# Editing a nanobody against a Bacteroidales DUF3791 protein

The surface this nanobody covers is a mostly helical patch on a DUF3791 domain-containing protein from Bacteroidales. It includes several leucines, a short loop carrying an aspartate, and the end of the chain.

Target: MSVQRKPDMQHLPPDIDRILLGGRIGIIANAIAGKLDIDSVRALELFYESETCKHLHDKTTGLYLFGDLYIAEEFLQELQKRQ

Starting binder: QVQLQESGGGLVMTGGSLRLSCAVSGRASSVKSMAWFRQAPGKEREFVSGMLLIVNITYSADSVKDRFTISRDKTKNTVYLQMNSLKPEDTAVYYCAASNDLSFKYVRSPSLIDYWGQGTQVTVSS

Co-folded model of the target and the binder:
């Protein structure tokens, strides 16, 4: 029997969800840093202040269901709209 | 479509200061990043200092980072290079450069620049 086991995601502690999101934000910030050609700490600071980051943390938006590179591109488009 | 006009160059004594200006005209709102380059006789055009305009992030070459500061007056569509503690080795033609893209990738290399100014001469005498 070759059934693939999957973890029971509904039994993960809430702090694991926060840790996993923190790891995603690191990946997102690195993608932003590469696009802007700036250091990752500056990219992280920009991302934390953004509306995209707020929407990522707001589960009602559904943004957290998208890939990290998609979210990085959403942030870059937010910047392009600023004056 | 975008024009860049430098001003503020001239002759200055070693240790002196000078402020270069770059006025942006035409479709100025399309410009997302800017930089200053310089070219001394017999040398390649080199990056001096750059700015990502919307986020006000700046970067300067190591050789000038303690002495030169790039800044912006958004109301005048003008970018400045404040040059302090000038040395004879700073003698060069200084060029304003601009890109429509929001990345230092497009303002670090002369080959990726979208718009160039005419250049302004800076001469530092001993």
């Amino acid at each position: 029997m070759s059934v693939q086991r999957k973890p029971d995601m509904q039994h993960l502690p809430p702090d694991i969800d926060r840790i996993l999101l923190g790891g995603r934000i690191g990946i997102i910030a690195n993608a932003i840093a590469g696009k802007l050609d700036i250091d990752s700490v500056r990219a992280l600071e920009l991302f934390y202040e953004s509306e995209t980051c707020k929407h990522l943390h707001d589960k009602t938006t559904g943004l957290y269901l998208f890939g990290d590179l998609y979210i990085a591109e959403e942030f870059l488009q937010e910047l392009q709209k600023r004056q | 479509q975008v024009q860049l006009q430098e001003s503020g160059g001239g002759l200055v004594m070693t240790g002196g200061s000078l402020r270069l200006s770059c006025a942006v005209s035409g479709r100025a709102s399309s410009v997302k990043s800017m930089a200053w380059f310089r070219q001394a006789p017999g040398k390649e055009r080199e990056f001096v200092s750059g700015m990502l305009l919307i986020v006000n992030i700046t970067y300067s070459a190591d050789s000038v980072k303690d002495r030169f500061t790039i800044s912006r007056d958004k109301t005048k569509n003008t970018v400045y290079l404040q040059m302090n503690s000038l040395k004879p080795e700073d003698t060069a033609v200084y060029y304003c450069a601009a890109s429509n893209d929001l990345s230092f990738k497009y303002v670090r290399s002369p080959s990726l620049i979208d718009y160039w100014g005419q250049g302004t001469q800076v001469t530092v005498s001993s």

All structures and binding effects here are computed, not measured. Numbering runs sequentially along each chain, not by an antibody scheme. Edited positions belong to the binder, and the residues they touch belong to the target. Each mutant is built on, and compared with, the best design so far: the working design.

1. The edits are L to I at position 52, S to P at 103 and F to E at 104. L52 grazes L36 and I38. S103 hydrogen-bonds to the K35 and L36 backbone, while F104 pairs backbones with L36 and lies against D37 and I38. Our model estimates that binding falls sharply. No reliable pose emerges, perhaps because proline lacks a hydrogen-bond donor and glutamate repels the target's D37.

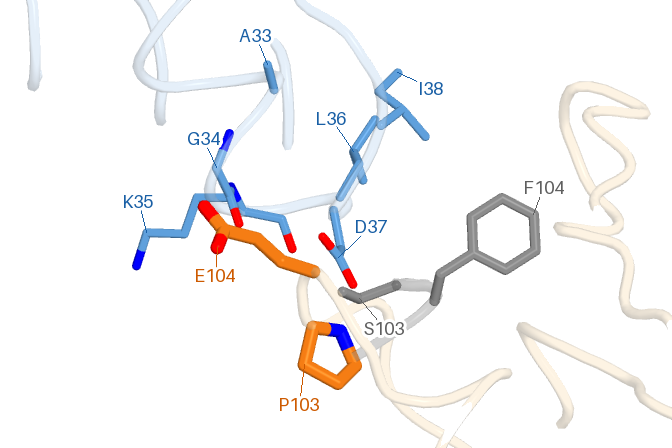
Binder edits S103P and F104E, overlaid on the earlier pose near target K35 to I38, with old side chains gray, new ones orange and target residues blue. Only one of the repeated predictions is pictured each time, with dashes for its possible hydrogen bonds; the text goes by what most predictions agree on, which may be fewer bonds.

2. L becomes R at position 102, F becomes D at 104 and R becomes A at 108. L102 rests against L36 and L79, F104 against D37 and I38, and R108 forms a salt bridge with D37. The binder may well bind far less avidly. Its placement is uncertain, but swapping two hydrophobic side chains for charges while removing a salt bridge is plausibly costly.

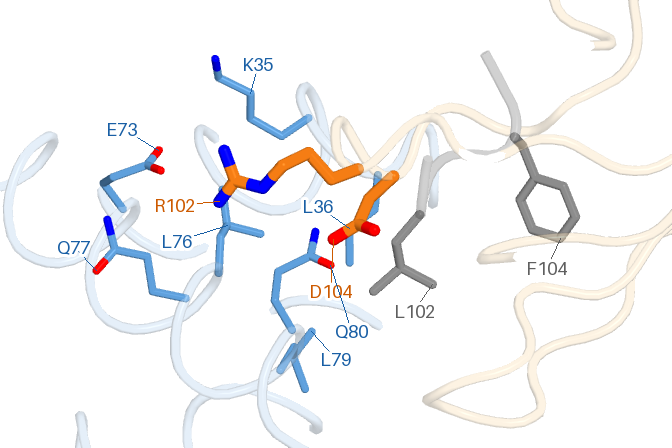
F104D and L102R, overlaid on the earlier pose near target K35, L36 and L79.

3. This mutant has I to V at position 54, V to A at 55 and L to R at 102. I54 touches R82 and Q83, V55 touches L46 and L79, and L102 touches L36 and L79. Predicted affinity sinks below the working design's. The model cannot settle on a pose; smaller or charged side chains may cover the target's leucines poorly.

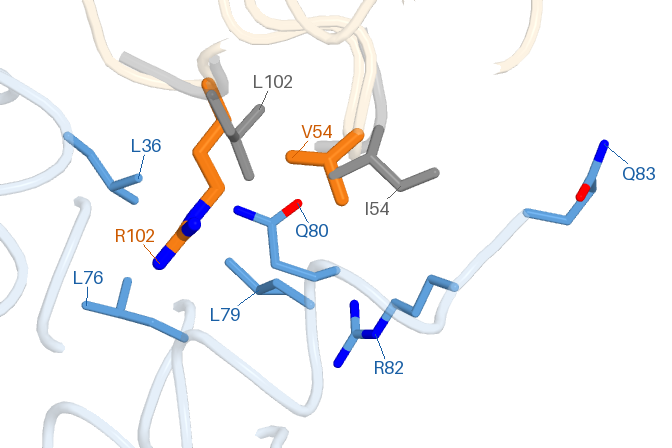
L102R and I54V, overlaid on the earlier pose near target L36, L79 and R82.

4. Next come L to I at position 102, F to L at 104 and K to W at 105. L102 meets L36 and L79, F104 meets D37 and I38, and K105 lies against D37. The combination is likely a setback. Without a dependable pose, we can only suspect that shape matters here, or that the target's aspartate prefers a positive neighbour.

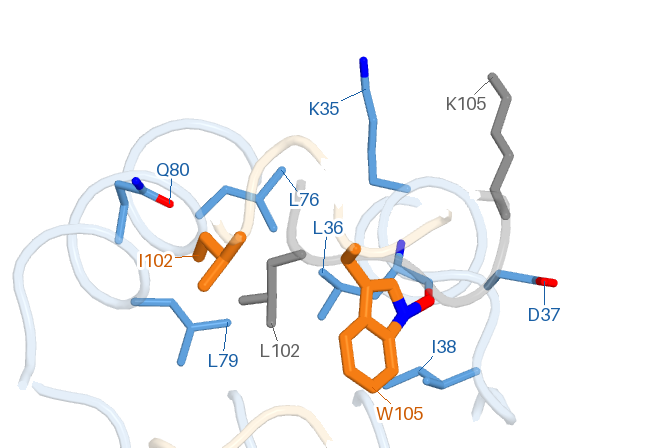
L102I and K105W near target L36, D37 and L79.

5. The edits are K to M at position 32, I to T at 54, V to I at 55 and P to A at 110. K32 brushes Q80, I54 touches R82 and Q83, V55 touches L46 and L79, and P110 has no steady partner. Predicted binding goes up, and this becomes the working design. M32 nestles against Q80 and Q83, and T54 contacts L79 and Q83 while hydrogen-bonding to the L79 backbone. I55 keeps both leucines, A110 stays clear, and the binder's I57 loses L46. The added packing and hydrogen bond may share the credit.

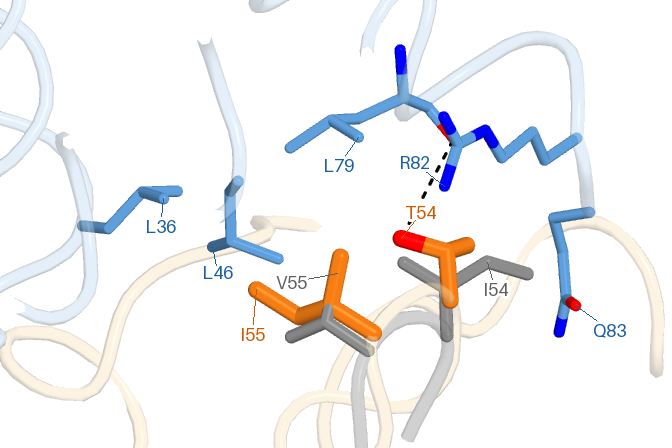
I54T and V55I near target L46, L79, R82 and Q83.

6. V becomes M at position 31, S becomes K at 103 and R becomes E at 108. V31's backbone bonds to Q83, S103 bonds to the K35 and L36 backbone, and R108 pairs with D37. Our model estimates a steep drop in binding. It finds no convincing pose, possibly because lysine fits poorly in serine's place and glutamate turns attraction to D37 into repulsion.

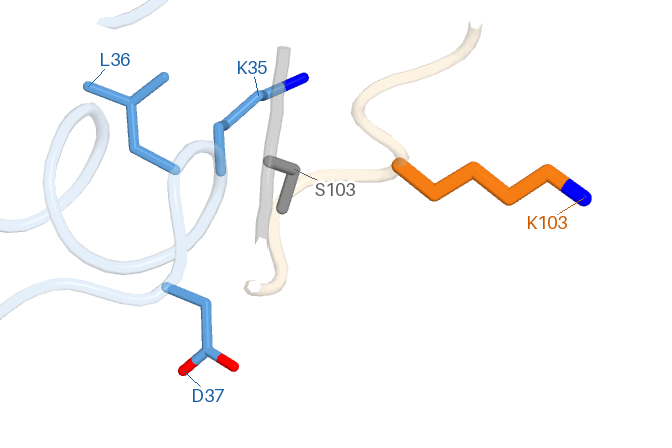
S103K, overlaid on the earlier pose near target K35, L36 and D37.

7. Here we have A to Y at position 28, V to A at 31, T to M at 54 and S to W at 103. A28 grazes Q83 and V31 bonds to it, while T54 and S103 bond to the target backbone at L79 and at K35 and L36. The binder may well hold on much more weakly. The pose is unresolved, though replacing two small hydroxyl side chains with bulky ones could cost hydrogen bonds and cause crowding.

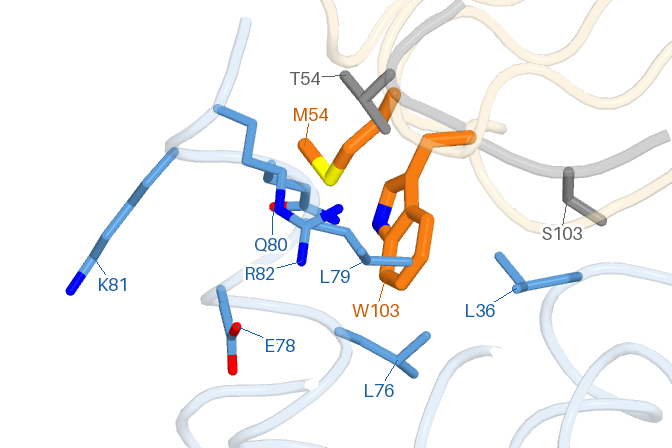
S103W and T54M, overlaid on the earlier pose near target L36, L79 and R82.

8. The edits are S to W at position 103, F to H at 104 and R to H at 108. The old residues together grip the stretch from K35 to I38. Affinity probably falls far below the working design's. No trustworthy pose results. Tryptophan may not fit, and mostly neutral histidine is a poor substitute for arginine in a salt bridge.

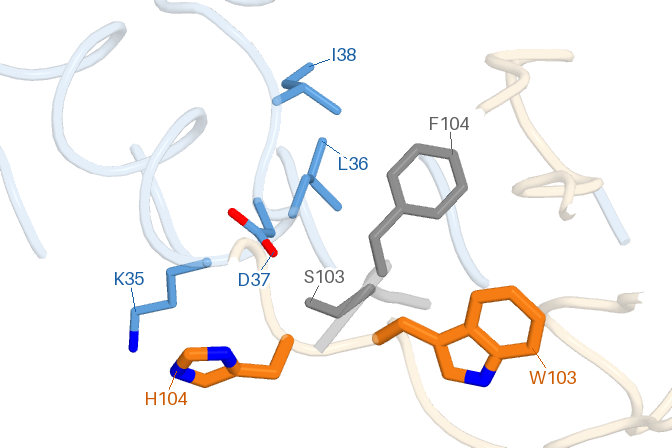
S103W and F104H, overlaid on the earlier pose near target K35 to I38.

9. F becomes P at position 104, K becomes R at 105 and R becomes L at 108. F104 pairs backbones with L36, K105 touches D37 and now bonds to the G34 backbone, and R108 bridges to D37. This is likely a major setback. The model cannot place the binder confidently. Proline has no backbone NH to offer and leucine no charge, so two anchors may be gone.

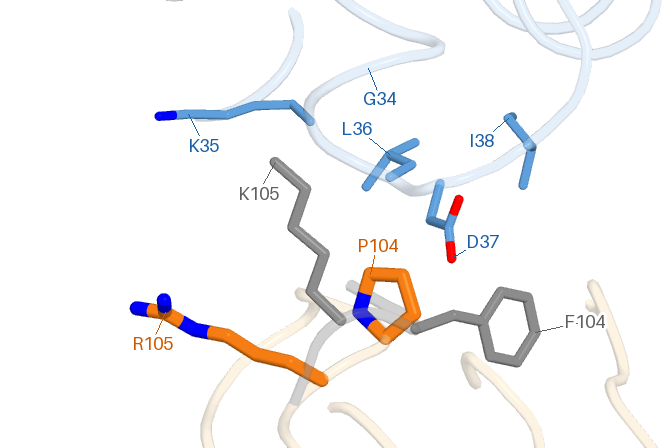
F104P and K105R near target G34 to I38.

10. This mutant has S to D at position 29, S to E at 30, M to K at 32 and I to V at 57. S29 brushes Q83, S30 has no steady partner, M32 touches Q80 and Q83, and I57 touches I38 and R42. Predicted binding goes down. Neither acid finds a partner, K32 only grazes Q80, and V57 keeps just R42. The binder's T54 also loses packing against L79 and Q83. Thinner packing probably outweighs a new bond from binder K74 to the Q83 backbone.

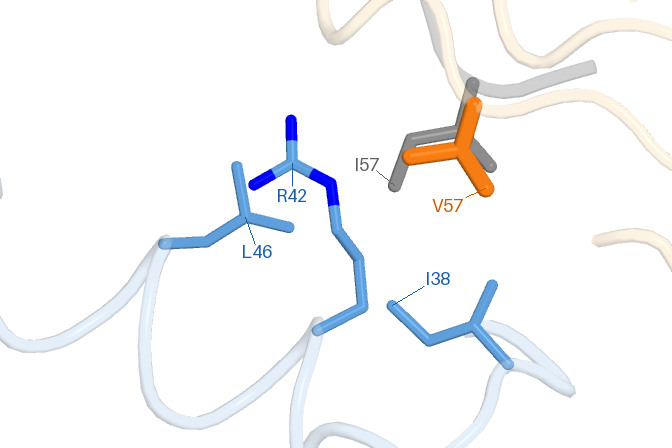
I57V near target I38, R42 and L46.

11. The edits are A to T at position 28, S to D at 29 and I to E at 57. A28 and S29 skim Q83, and I57 rests against I38 and R42. Our model estimates that binding improves, and the working design takes on all three. T28 and D29 still only skim Q83, while E57 gives up I38 but forms a salt bridge with R42. That charge pair is the likeliest explanation, though it is not tested alone.

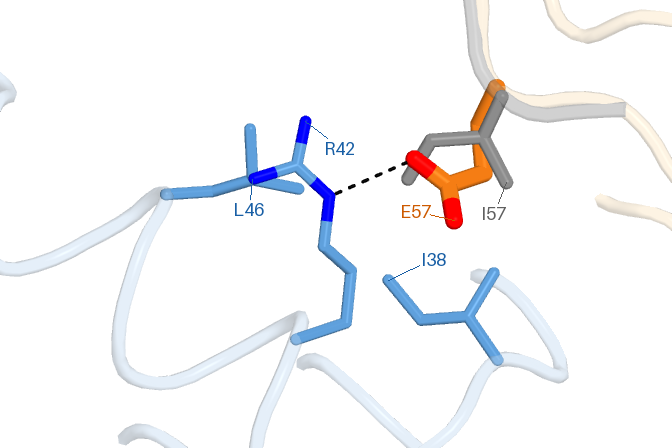
I57E near target I38, R42 and L46.

12. V becomes H at position 31, M becomes L at 32 and R becomes H at 108. V31 bonds to Q83, M32 lies against Q80 and Q83, and R108 pairs with D37. The binder may well bind far less tightly. No clear pose appears; losing the salt bridge could be responsible, as could disturbing CDR1.

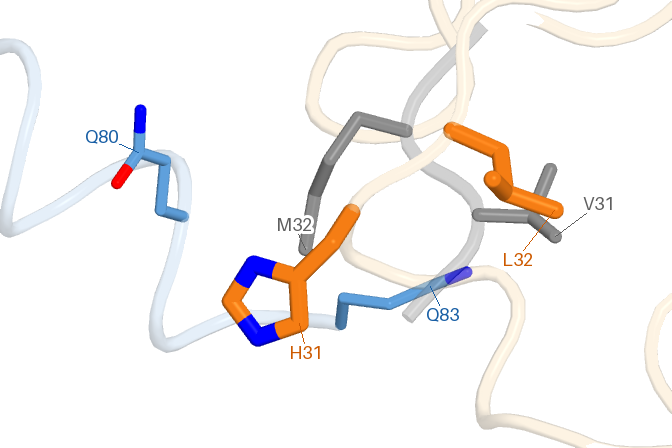
V31H and M32L, overlaid on the earlier pose near target Q80 and Q83.

13. Next are M to F at position 32, L to T at 52, I to A at 55 and R to E at 108. M32 touches Q80 and Q83, L52 grazes L36 and I38, I55 covers L46 and L79, and R108 bridges to D37. Affinity probably drops well below the working design's. The pose is uncertain, with lost hydrophobic cover and a reversed charge both plausible causes.

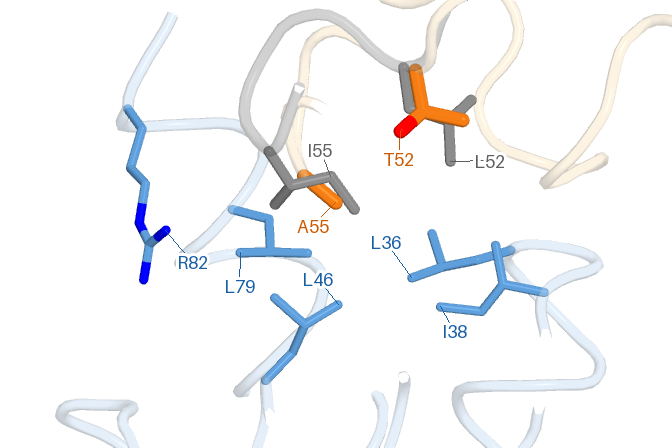
I55A and L52T, overlaid on the earlier pose near target L36, I38, L46 and L79.

14. The edits are L to Y at position 53, I to V at 55 and S to N at 103. L53 brushes Q83, I55 covers L46 and L79, and S103 bonds to the K35 and L36 backbone. The trio is likely a large step backward. No firm pose emerges. Valine already packs at 55 in the starting design, so suspicion falls on the larger tyrosine or asparagine.

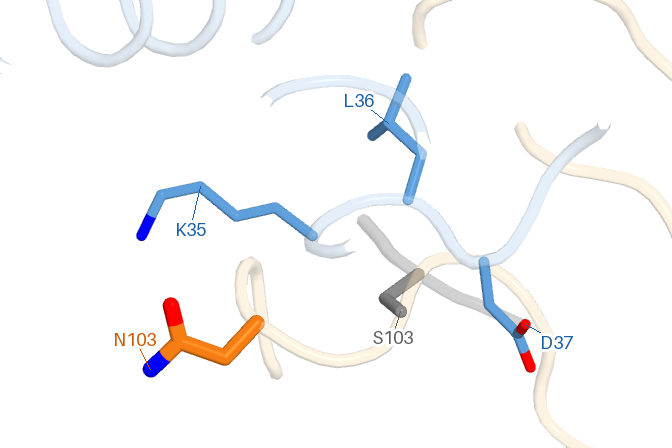
S103N, overlaid on the earlier pose near target K35, L36 and D37.

15. N becomes L at position 100, D becomes Q at 101 and V becomes L at 107. None of these CDR3 residues steadily touches the target. Predicted binding goes up, and all three edits join the working design. The new side chains have no steady partners either, so contacts do not explain the gain.

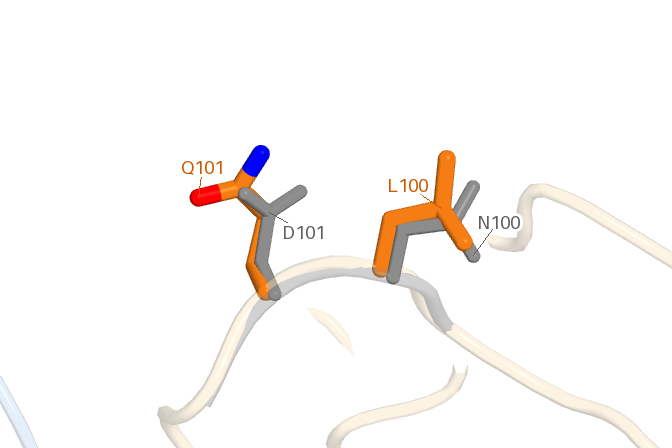
N100L and D101Q, with no target residue close enough to draw.

16. This mutant has D to P at position 29, T to D at 54 and K to R at 105. D29 skims Q83, T54 bonds to the L79 backbone and touches L79, R82 and Q83, and K105 bonds to G34 and touches D37. Our model estimates that binding weakens greatly. P29 has no steady partner, D54 only grazes R82 and Q83, and R105 keeps G34 but loses D37. Binder T28 and V31 lose their bonds to Q83, and I55 loses L46. Aspartate probably cannot replace threonine as a donor to the backbone, though proline may also distort CDR1.

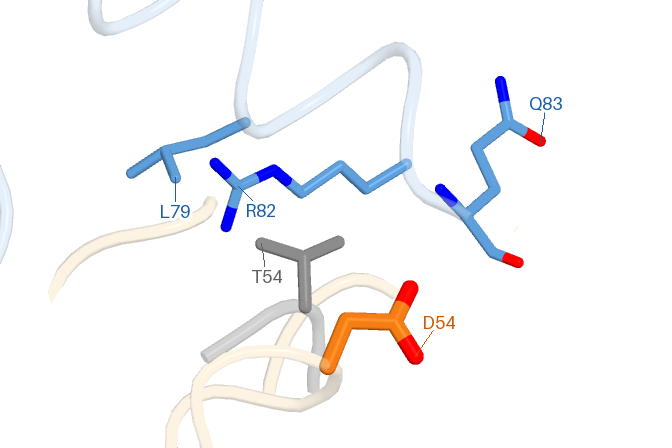
T54D near target L79, R82 and Q83.

17. The edits are D to S at position 29, I to V at 55 and S to G at 111. D29 skims Q83, I55 covers L46 and L79, and S111 has no steady partner. The binder may well bind about as before, so the working design stays. S29 and V55 keep the same contacts and G111 makes no steady ones, suggesting that either branched side chain serves at 55.

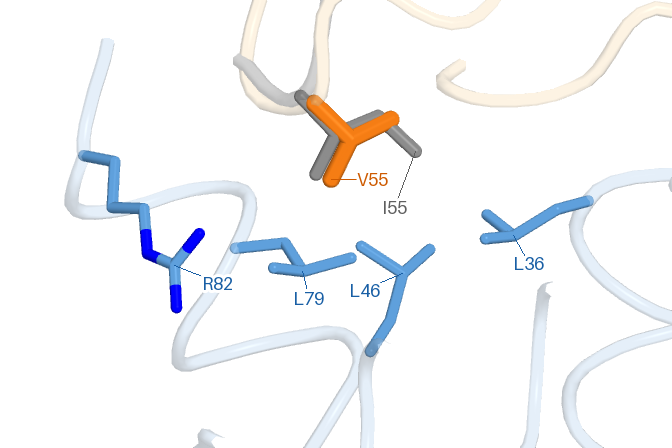
I55V near target L36, L46, L79 and R82.

The best design is mutant 15, which also carries the edits of mutants 5 and 11. It is predicted to bind far better than the starting binder, with moderate confidence in the modelled interface.

Final binder: QVQLQESGGGLVMTGGSLRLSCAVSGRTDSVMSMAWFRQAPGKEREFVSGMLLTINETYSADSVKDRFTISRDKTKNTVYLQMNSLKPEDTAVYYCAASLQLSFKYLRSASLIDYWGQGTQVTVSS

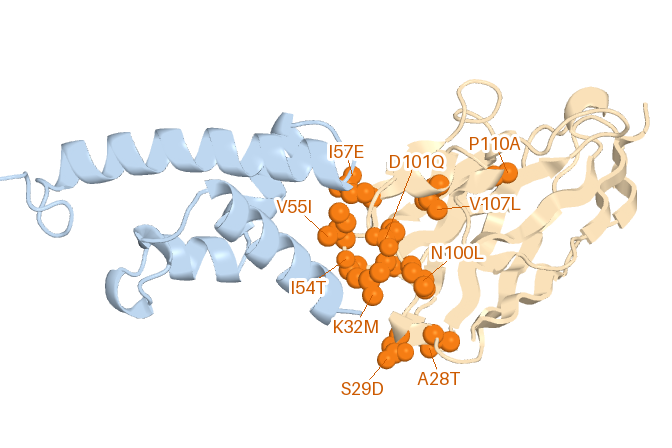
The final complex, with the target pale blue, the binder pale orange and side chains that differ from the start as orange spheres.

For this target, the predictions favor keeping the binder's CDR3 contacts: hydrophobic L102 against target L36 and L79, small S103 and aromatic F104 along the target's K35 to I38, and positive K105 and R108 beside its D37. In CDR2, they favor threonine at 54 to bond with the target's L79 backbone, isoleucine or valine at 55 to cover its L46 and L79, and glutamate at 57 opposite its R42. The target's chain end is held by binder M32, the backbones of T28 and V31, and framework residues R72 and K74.

The predictions argue against proline or bulk at binder position 103, proline or acids at 104, arginine at 102, aspartate at 54, alanine at 55 and losing the positive charge at 108. Every mutant combines several edits, so each of these single-position preferences is an inference.